User: The target is the BRCT domain of Yarrowia lipolytica DNA ligase 4: RPTSVFKATSFAVLSDMSSPRYMSKAAVENLIKKHGGTVFQTVEGPHTIPVADTRTIKVQALTKRVHGVDVIRPNWLLDCINEEKLVALEPRNL

The starting antibody Fv, numbered sequentially along each chain, is: VH: QVQLQQSGSEMARPGASVKLPCKASGDTSFTKYFHWVKQRHGHGPEWIGNILPLVEIINYAEKFKNKVTLTVDRSSRTVYMHLSRLTSEDSAVYYCTRADENDAMGYWGQGTSLTVSS VL: DILMTQTPLSLPVSLGDQASISCRSSQNLVGSDGTILLEWYLQRPGQSPKLLIYKASNRASGVPDRFSGSGSGTDFTLKISRVEAEDLGIYYCFQALHYPATFGGGTKLEIK

A model of the two together, with the target as the first chain:
């Protein structure tokens, strides 16, 4: 079931929601790794994709520091896995 | 629109196991959580747990962890709830629900009425 | 587990009345980003629950504007501006922020 859809792609997960409604940080990170991606704890540069379900302190700090950065929701990761390719961002993914 | 088809009634004896289906049709997405809810007659509903079928991420309420197993058959687009070691306290209506676009439980099956008796 | 306490347990009304139902949670339901994971469901006799309100105050698709939700933190209210026959049944609040997700005990809206 693992794909390689995230090969050569790097992510930083900036939210951790331990709730019935959202995947935890660990679950999101494991999903990324399972599908070939690399995980950092911070945004390491323009090629690190920031991921969050909520607008945490880390997300707020990032958006103040980097103008125009898109922080994506984990649902985009699911869309990519479902299609077995990196898909275009839609408003529901932000 | 999403439709969740559950069986109407199930009968079982104490000590047995049962497998309750929830078949999704319409605009079905396995990238959304499916939830299960128990409701005993005359009582309020209880959240059992959920599954994210595409990637098989599963969460259980602690109370149901040793009673319930959630699985999915992607080819038949069916989510299953397995109940084991049945007792009369497992007699209830079991609802399958799916997260809507706002991640609330917006789609509900009609429920399966499970009766556990000798 | 998060206890969700609803009042009243029974709310007798005449058609056309305004109705107000309270839900109190044992813990704060506001997430770190200000999102409030509190929902309201209506269960009519013999039917599955139906989502009315999500995120404390947003009406689900197809829900009439006579339904409104309000509140934050631990105290939440559902109001029905003019009760109609189809509104009768049991109302449940539901929190999804903390494991396990939990329902309130219910408020039965019924005819006087």
């Amino acid at each position: 079931r693992p794909t390689s859809v995230f090969k050569a792609t790097s992510f930083a997960v900036l939210s951790d929601m331990s709730s019935p409604r959202y995947m935890s940080k660990a679950a999101v990170e494991n999903l990324i790794k399972k599908h070939g991606g690399t995980v950092f704890q911070t945004v390491e540069g323009p090629h690190t994709i920031p991921v969050a379900d909520t607008r945490t302190i880390k997300v707020q700090a990032l958006t103040k520091r980097v103008h125009g950065v898109d922080v994506i929701r984990p649902n985009w990761l699911l869309d990519c896995i479902n299609e077995e390719k990196l898909v275009a961002l839609e408003p529901r993914n932000l | 629109q999403v439709q969740l088809q559950q069986s109407g009634s199930e009968m079982a004896r104490p000590g047995a196991s049962v497998k309750l289906p929830c078949k999704a049709s319409g605009d079905t997405s396995f990238t959304k959580y499916f939830h299960w809810v128990k409701q005993r007659h005359g009582h309020g509903p209880e959240w059992i747990g959920n599954i994210l079928p595409l990637v098989e991420i599963i969460n259980y309420a602690e109370k149901f962890k040793n009673k319930v197993t959630l699985t999915v058959d992607r080819s038949s687009r069916t989510v299953y709830m397995h109940l084991s070691r049945l007792t009369s306290e497992d007699s209830a209506v079991y609802y399958c629900t799916r997260a809507d676009e706002n991640d609330a439980m917006g789609y509900w099956g009609q429920g399966t009425s499970l009766t556990v008796s000798s | 587990d998060i206890l969700m306490t609803q009042t009243p347990l029974s709310l007798p009304v005449s058609l056309g009345d305004q109705a107000s139902i309270s839900c109190r949670s044992s813990q704060n339901l506001v997430g770190s980003d200000g999102t409030i994971l509190l929902e309201w469901y209506l269960q009519r006799p013999g039917q599955s629950p139906k989502l009315l309100i999500y995120k404390a105050s947003n009406r689900a698709s197809g829900v009439p504007d006579r339904f409104s939700g309000s509140g934050s933190g631990t105290d939440f209210t559902l109001k029905i501006s003019r009760v109609e026959a189809e509104d009768l049944g049991i109302y449940y609040c539901f929190q999804a922020l903390h494991y396990p997700a939990t329902f309130g005990g219910g408020t039965k809206l019924e005819i006087k």

Where do they meet?

Advisor: Both chains surround the target's S18–M23 loop, with light-chain E39 forming a salt bridge to target R21. Heavy-chain CDR-H2 covers a helical patch around target L78 and I81. All structures and binding effects here are computed predictions, not laboratory measurements.

User: How does heavy-chain L54->H with light-chain D33->G/L37->R/E39->D look for binding?

Advisor: Poor; predicted binding falls far below the start, our running best. No reliable pose emerges. Shortening light-chain E39 and adding a positive charge near target R21 may both hurt.

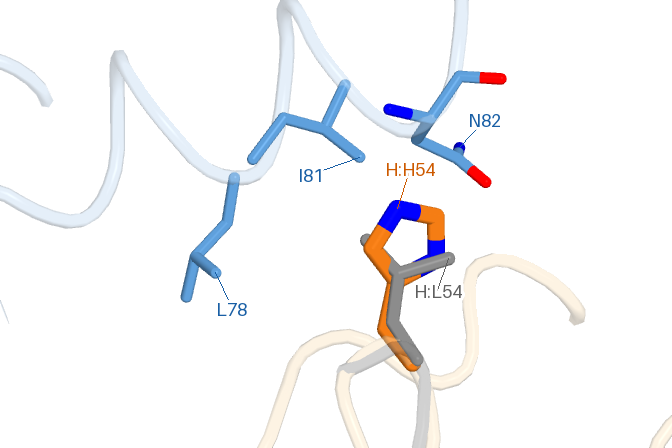
Heavy-chain L54->H overlaid on the earlier pose by target L78, I81 and N82, with old side chains gray, new orange and target residues blue. The close-ups each come from a single predicted structure, whose polar contacts are dashed; a bond that most other predictions lack is treated as absent in the text.

User: Would heavy-chain K32->Y with light-chain T35->I tighten or loosen the grip?

Advisor: Tighten it, the model predicts. The tyrosine just reaches target R92, where lysine made no lasting contact, and the more hydrophobic isoleucine rests against target Y22, which threonine only grazed. Either could help, and both enter the running best.

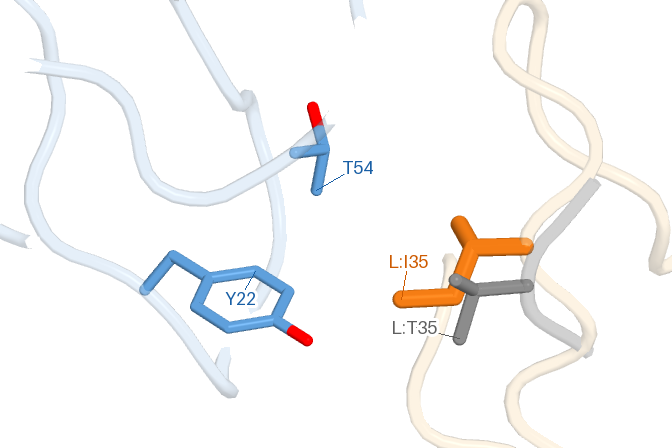
Light-chain T35->I near target Y22 and T54.

User: Is binding worse or better with light-chain E39->Y/Y99->W?

Advisor: Much worse, by prediction. The salt bridge to target R21 becomes a hydrogen bond from a neutral side chain, probably a poor exchange. The tryptophan keeps target S19 and P20 but loses S18.

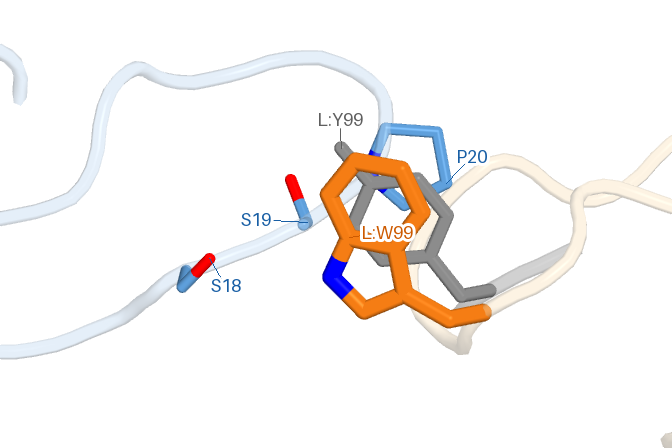
Light-chain Y99->W beside target S18, S19 and P20.

User: With heavy-chain L52->R/I57->L/A104->P and light-chain Y99->E, would the binder hold more firmly?

Advisor: No, its predicted hold is far weaker. Heavy-chain D103 loses target R21 and R73, although heavy-chain E101 gains salt bridges. The new arginine also brings charge against hydrophobic target M23 and L78, which may be costly.

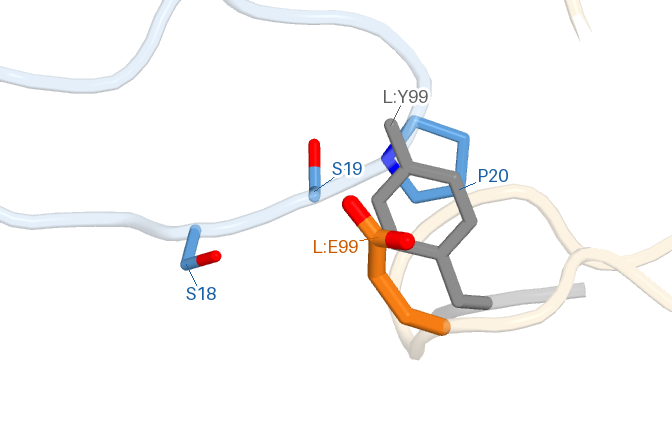
Light-chain Y99->E beside target S18, S19 and P20.

User: Does heavy-chain Y32->K/D103->T with light-chain I35->T/H98->Q improve binding?

Advisor: No, predicted binding drops. This mutant undoes both accepted substitutions, and heavy-chain T103 loses aspartate's contacts with target R21 and R73. Light-chain E39's salt bridge and heavy-chain N50's hydrogen bond to target P20 also disappear.

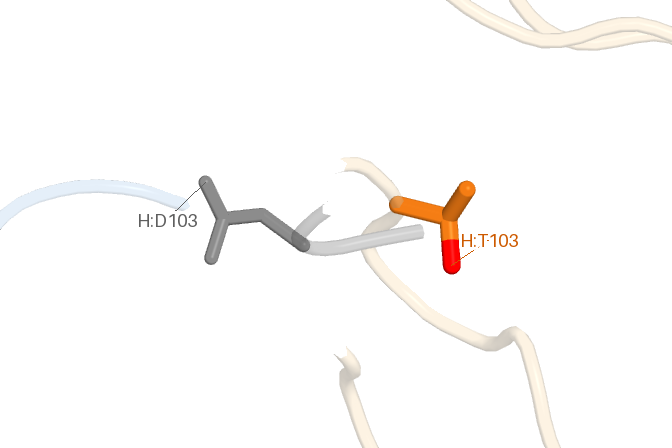
Heavy-chain D103->T, with the old binder overlaid on the new pose and no target residue close enough to draw.

User: How does light-chain A96->S look?

Advisor: Unfavorable; computed binding deteriorates. Serine keeps the backbone hydrogen bond to target S19 and adds a hydrogen bond to target R21, so the contacts don't explain the decline.

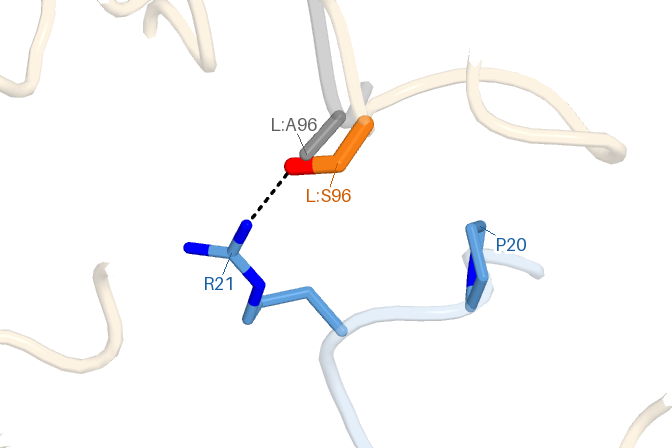
Light-chain A96->S near target P20 and R21.

User: Would light-chain E39->I/L97->G tighten or loosen the grip?

Advisor: Loosen it greatly, in the model. Glycine skims the target's S18–P20 stretch as leucine did, but isoleucine cannot pair with target R21. That lost salt bridge is the likelier cause.

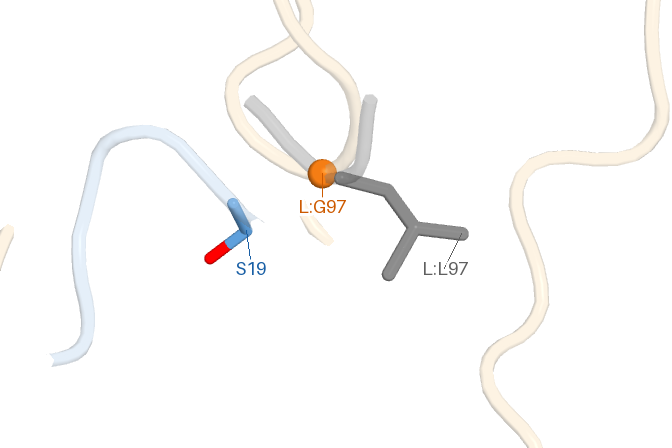
Light-chain L97->G near target S19.

User: Is binding worse or better with heavy-chain L52->I?

Advisor: Better, as predicted, and this becomes the running best. Both isomers lie against target M23 and L78, while light-chain Y99 regains a hydrogen bond to target S19's backbone. Isoleucine's branching may seat the interface better.

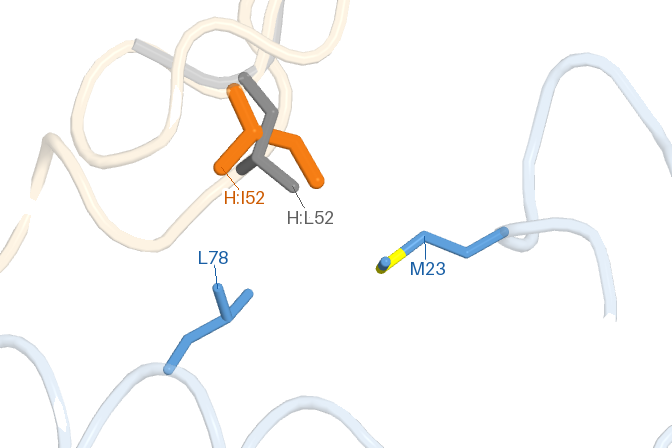
Heavy-chain L52->I against target M23 and L78.

User: With heavy-chain D103->P and light-chain F94->I/A96->S/Y99->K, would it hold more firmly?

Advisor: Yes, the predicted hold is firmer, and all four join the running best. Proline gives up the salt bridge to target R73 but keeps the backbone hydrogen bond to R21 and adds contact with Y22, perhaps stiffening CDR-H3. Heavy-chain Y33 now meets target R21 and Y22, while light-chain K99 retains only target P20. No substitution earns individual credit, and the serine was unfavorable alone.

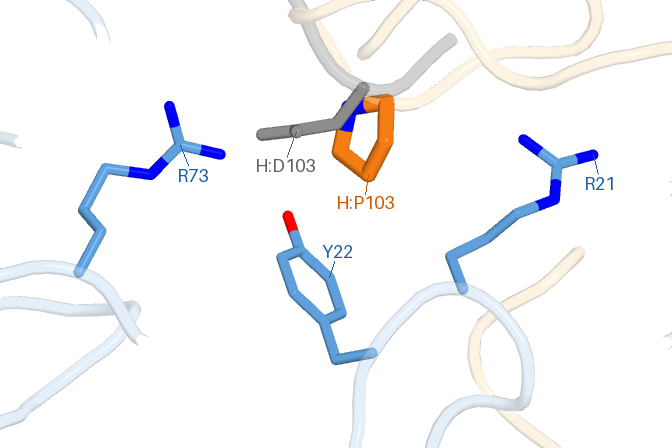
Heavy-chain D103->P with target R21, Y22 and R73.

User: Does heavy-chain N50->S with light-chain E39->V/I94->V/L97->F improve binding?

Advisor: No, predicted binding falls steeply, and the model cannot place the binder reliably. Valine cannot pair with target R21, and serine may be too short for asparagine's hydrogen bond to target P20's backbone.

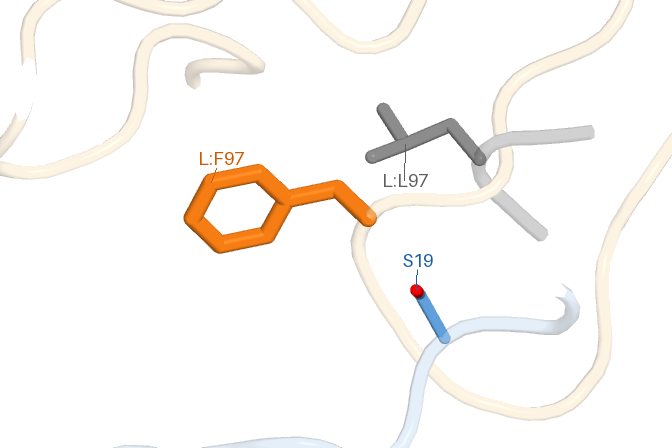
Light-chain L97->F near target S19.

User: How does heavy-chain Y32->F/N50->S with light-chain D33->E/E39->P look?

Advisor: Very poor in the prediction, with the binding geometry uncertain. All four original residues made polar contacts, to target R92, P20, T54 and R21 respectively. Phenylalanine lacks the hydroxyl and proline the charge, so losses plausibly accumulate.

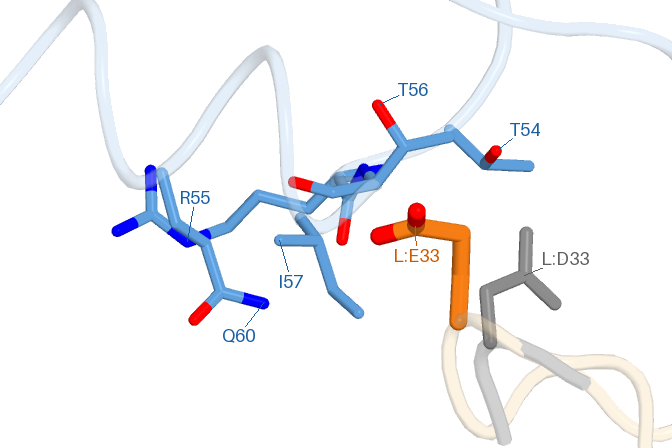
Light-chain D33->E overlaid on the earlier pose near target T54, R55, T56, I57 and Q60.

User: Would heavy-chain D27->K/Y32->R/L54->F/A104->L tighten or loosen the grip?

Advisor: Loosen it sharply, the model suggests. Heavy-chain Y32's hydrogen bond and E101's salt bridge to target R92 both vanish, possibly because the new arginine repels it. Phenylalanine keeps target I81 and N82, and leucine gains contact with target P20 and R21, evidently without compensating.

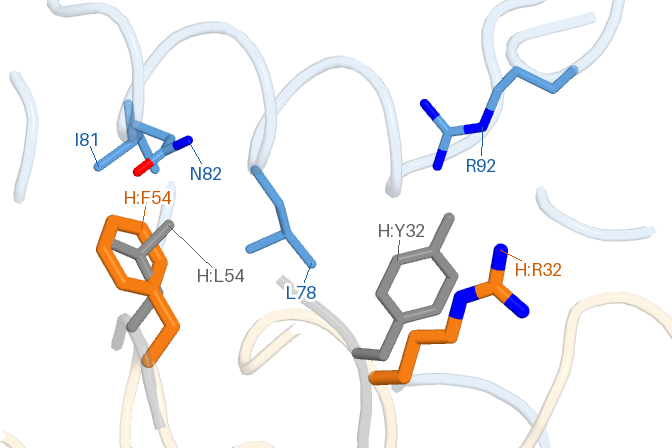
Heavy-chain Y32->R/L54->F near target L78, I81, N82 and R92.

User: Is binding worse or better with heavy-chain Y32->K/I52->L?

Advisor: Worse, by prediction. Leucine still touches target M23 and L78, but heavy-chain Y32's and E101's links to target R92 are lost again. A positive residue seems ill suited there, though the leucine may share the blame.

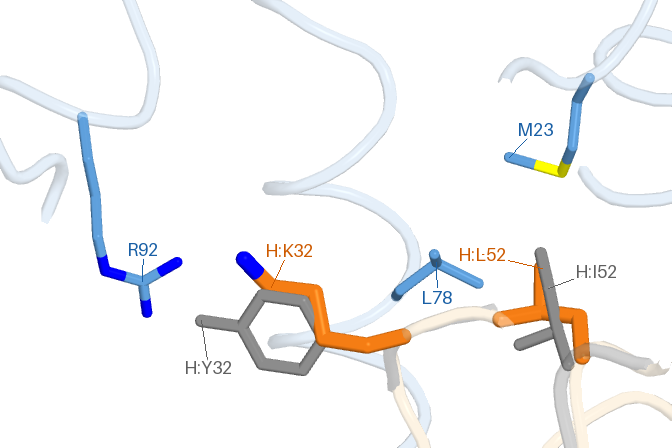
Heavy-chain Y32->K/I52->L near target M23, L78 and R92.

User: With heavy-chain E101->W, would it hold more firmly?

Advisor: No, less firmly in the model. Tryptophan lies against target R92 but cannot form the salt bridge, and heavy-chain Y32's hydrogen bond goes too. Bulk apparently cannot replace charge here.

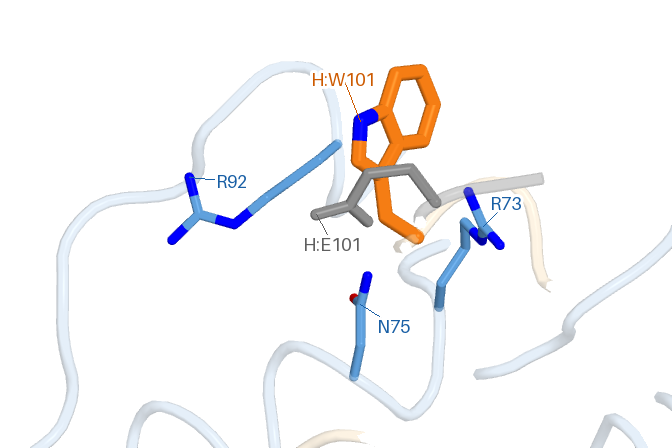
Heavy-chain E101->W near target R73, N75 and R92.

User: Does light-chain I35->P improve binding?

Advisor: No, predicted binding stays about the same, so isoleucine remains. Proline only brushes target T54, where isoleucine sat snugly, but light-chain D33 now hydrogen-bonds to that residue through its backbone. This edge seems adaptable.

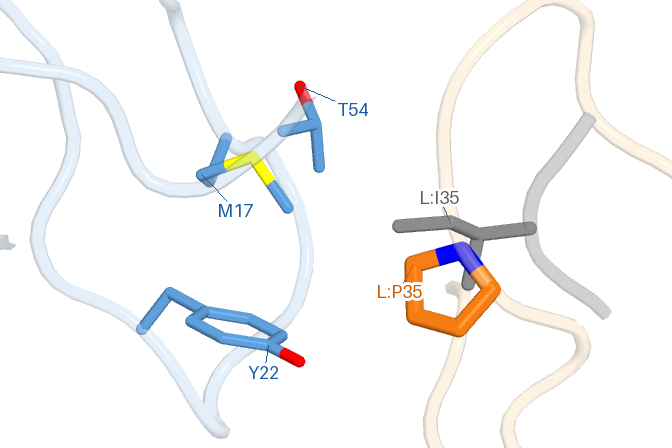
Light-chain I35->P near target M17, Y22 and T54.

User: How does heavy-chain H35->W/I52->L/M105->Y with light-chain K55->W look?

Advisor: Poor; computed binding deteriorates greatly. Heavy-chain W35 gains a hydrogen bond to target P20, but heavy-chain Y105 loses methionine's contact with target R21, and heavy-chain P103 loses its hydrogen bond there. The larger rings may crowd the loop's pocket.

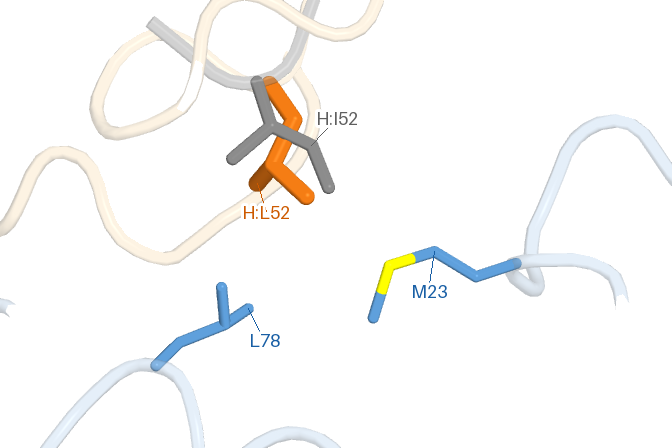
Heavy-chain I52->L against target M23 and L78.

User: Would heavy-chain Y33->W/E101->L with light-chain D33->N/L37->G tighten or loosen the grip?

Advisor: Loosen it considerably, the model predicts. Leucine forfeits the salt bridge to target R92, and glycine abandons target Y22. These losses probably outweigh tryptophan's new hydrogen bond to target R21's backbone; asparagine keeps the one to target T54.

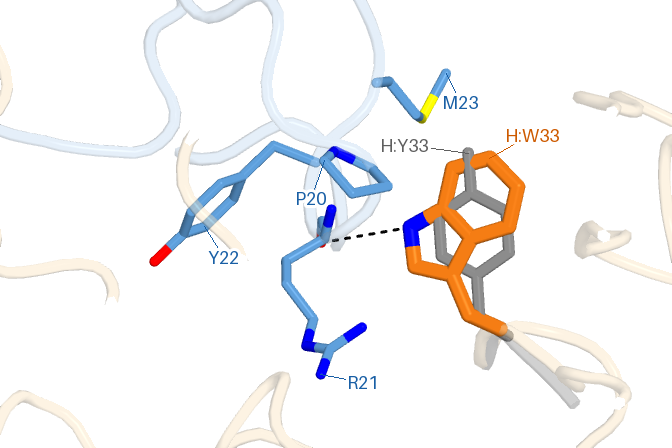
Heavy-chain Y33->W beside target P20, R21, Y22 and M23.

User: Which design is best overall?

Advisor: The one carrying heavy-chain K32->Y/L52->I/D103->P and light-chain T35->I/F94->I/A96->S/Y99->K. It has a confidently modelled interface and far better predicted binding than the start: VH: QVQLQQSGSEMARPGASVKLPCKASGDTSFTYYFHWVKQRHGHGPEWIGNIIPLVEIINYAEKFKNKVTLTVDRSSRTVYMHLSRLTSEDSAVYYCTRADENPAMGYWGQGTSLTVSS VL: DILMTQTPLSLPVSLGDQASISCRSSQNLVGSDGIILLEWYLQRPGQSPKLLIYKASNRASGVPDRFSGSGSGTDFTLKISRVEAEDLGIYYCIQSLHKPATFGGGTKLEIK

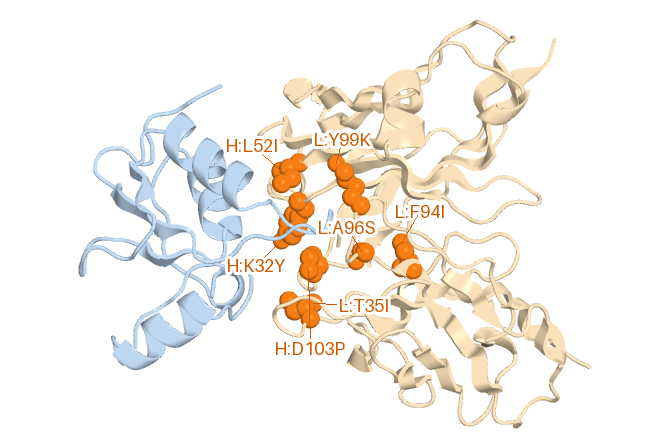
The final complex, with the target pale blue, the binder pale orange and side chains differing from the start as orange spheres.

User: What does this target want from a binder?

Advisor: The predictions favor glutamates facing two target arginines: light-chain E39 for R21 and heavy-chain E101 for R92, supported by heavy-chain Y32. Every mutant replacing light-chain E39 fares far worse, even with aspartate, though each carries other substitutions.

Around the target's P20–Y22 loop, they favor hydrogen bonds from heavy-chain N50 and the backbone of P103, with close contact from heavy-chain Y33 and M105 and light-chain L37. Target M23, L78 and I81 suit aliphatic side chains on CDR-H2, with isoleucine preferred to leucine at heavy-chain 52.

They argue against removing either glutamate, placing a positive charge at heavy-chain 32, or adding several bulky rings around target R21. An extra hydrogen bond alone does not ensure better predicted binding.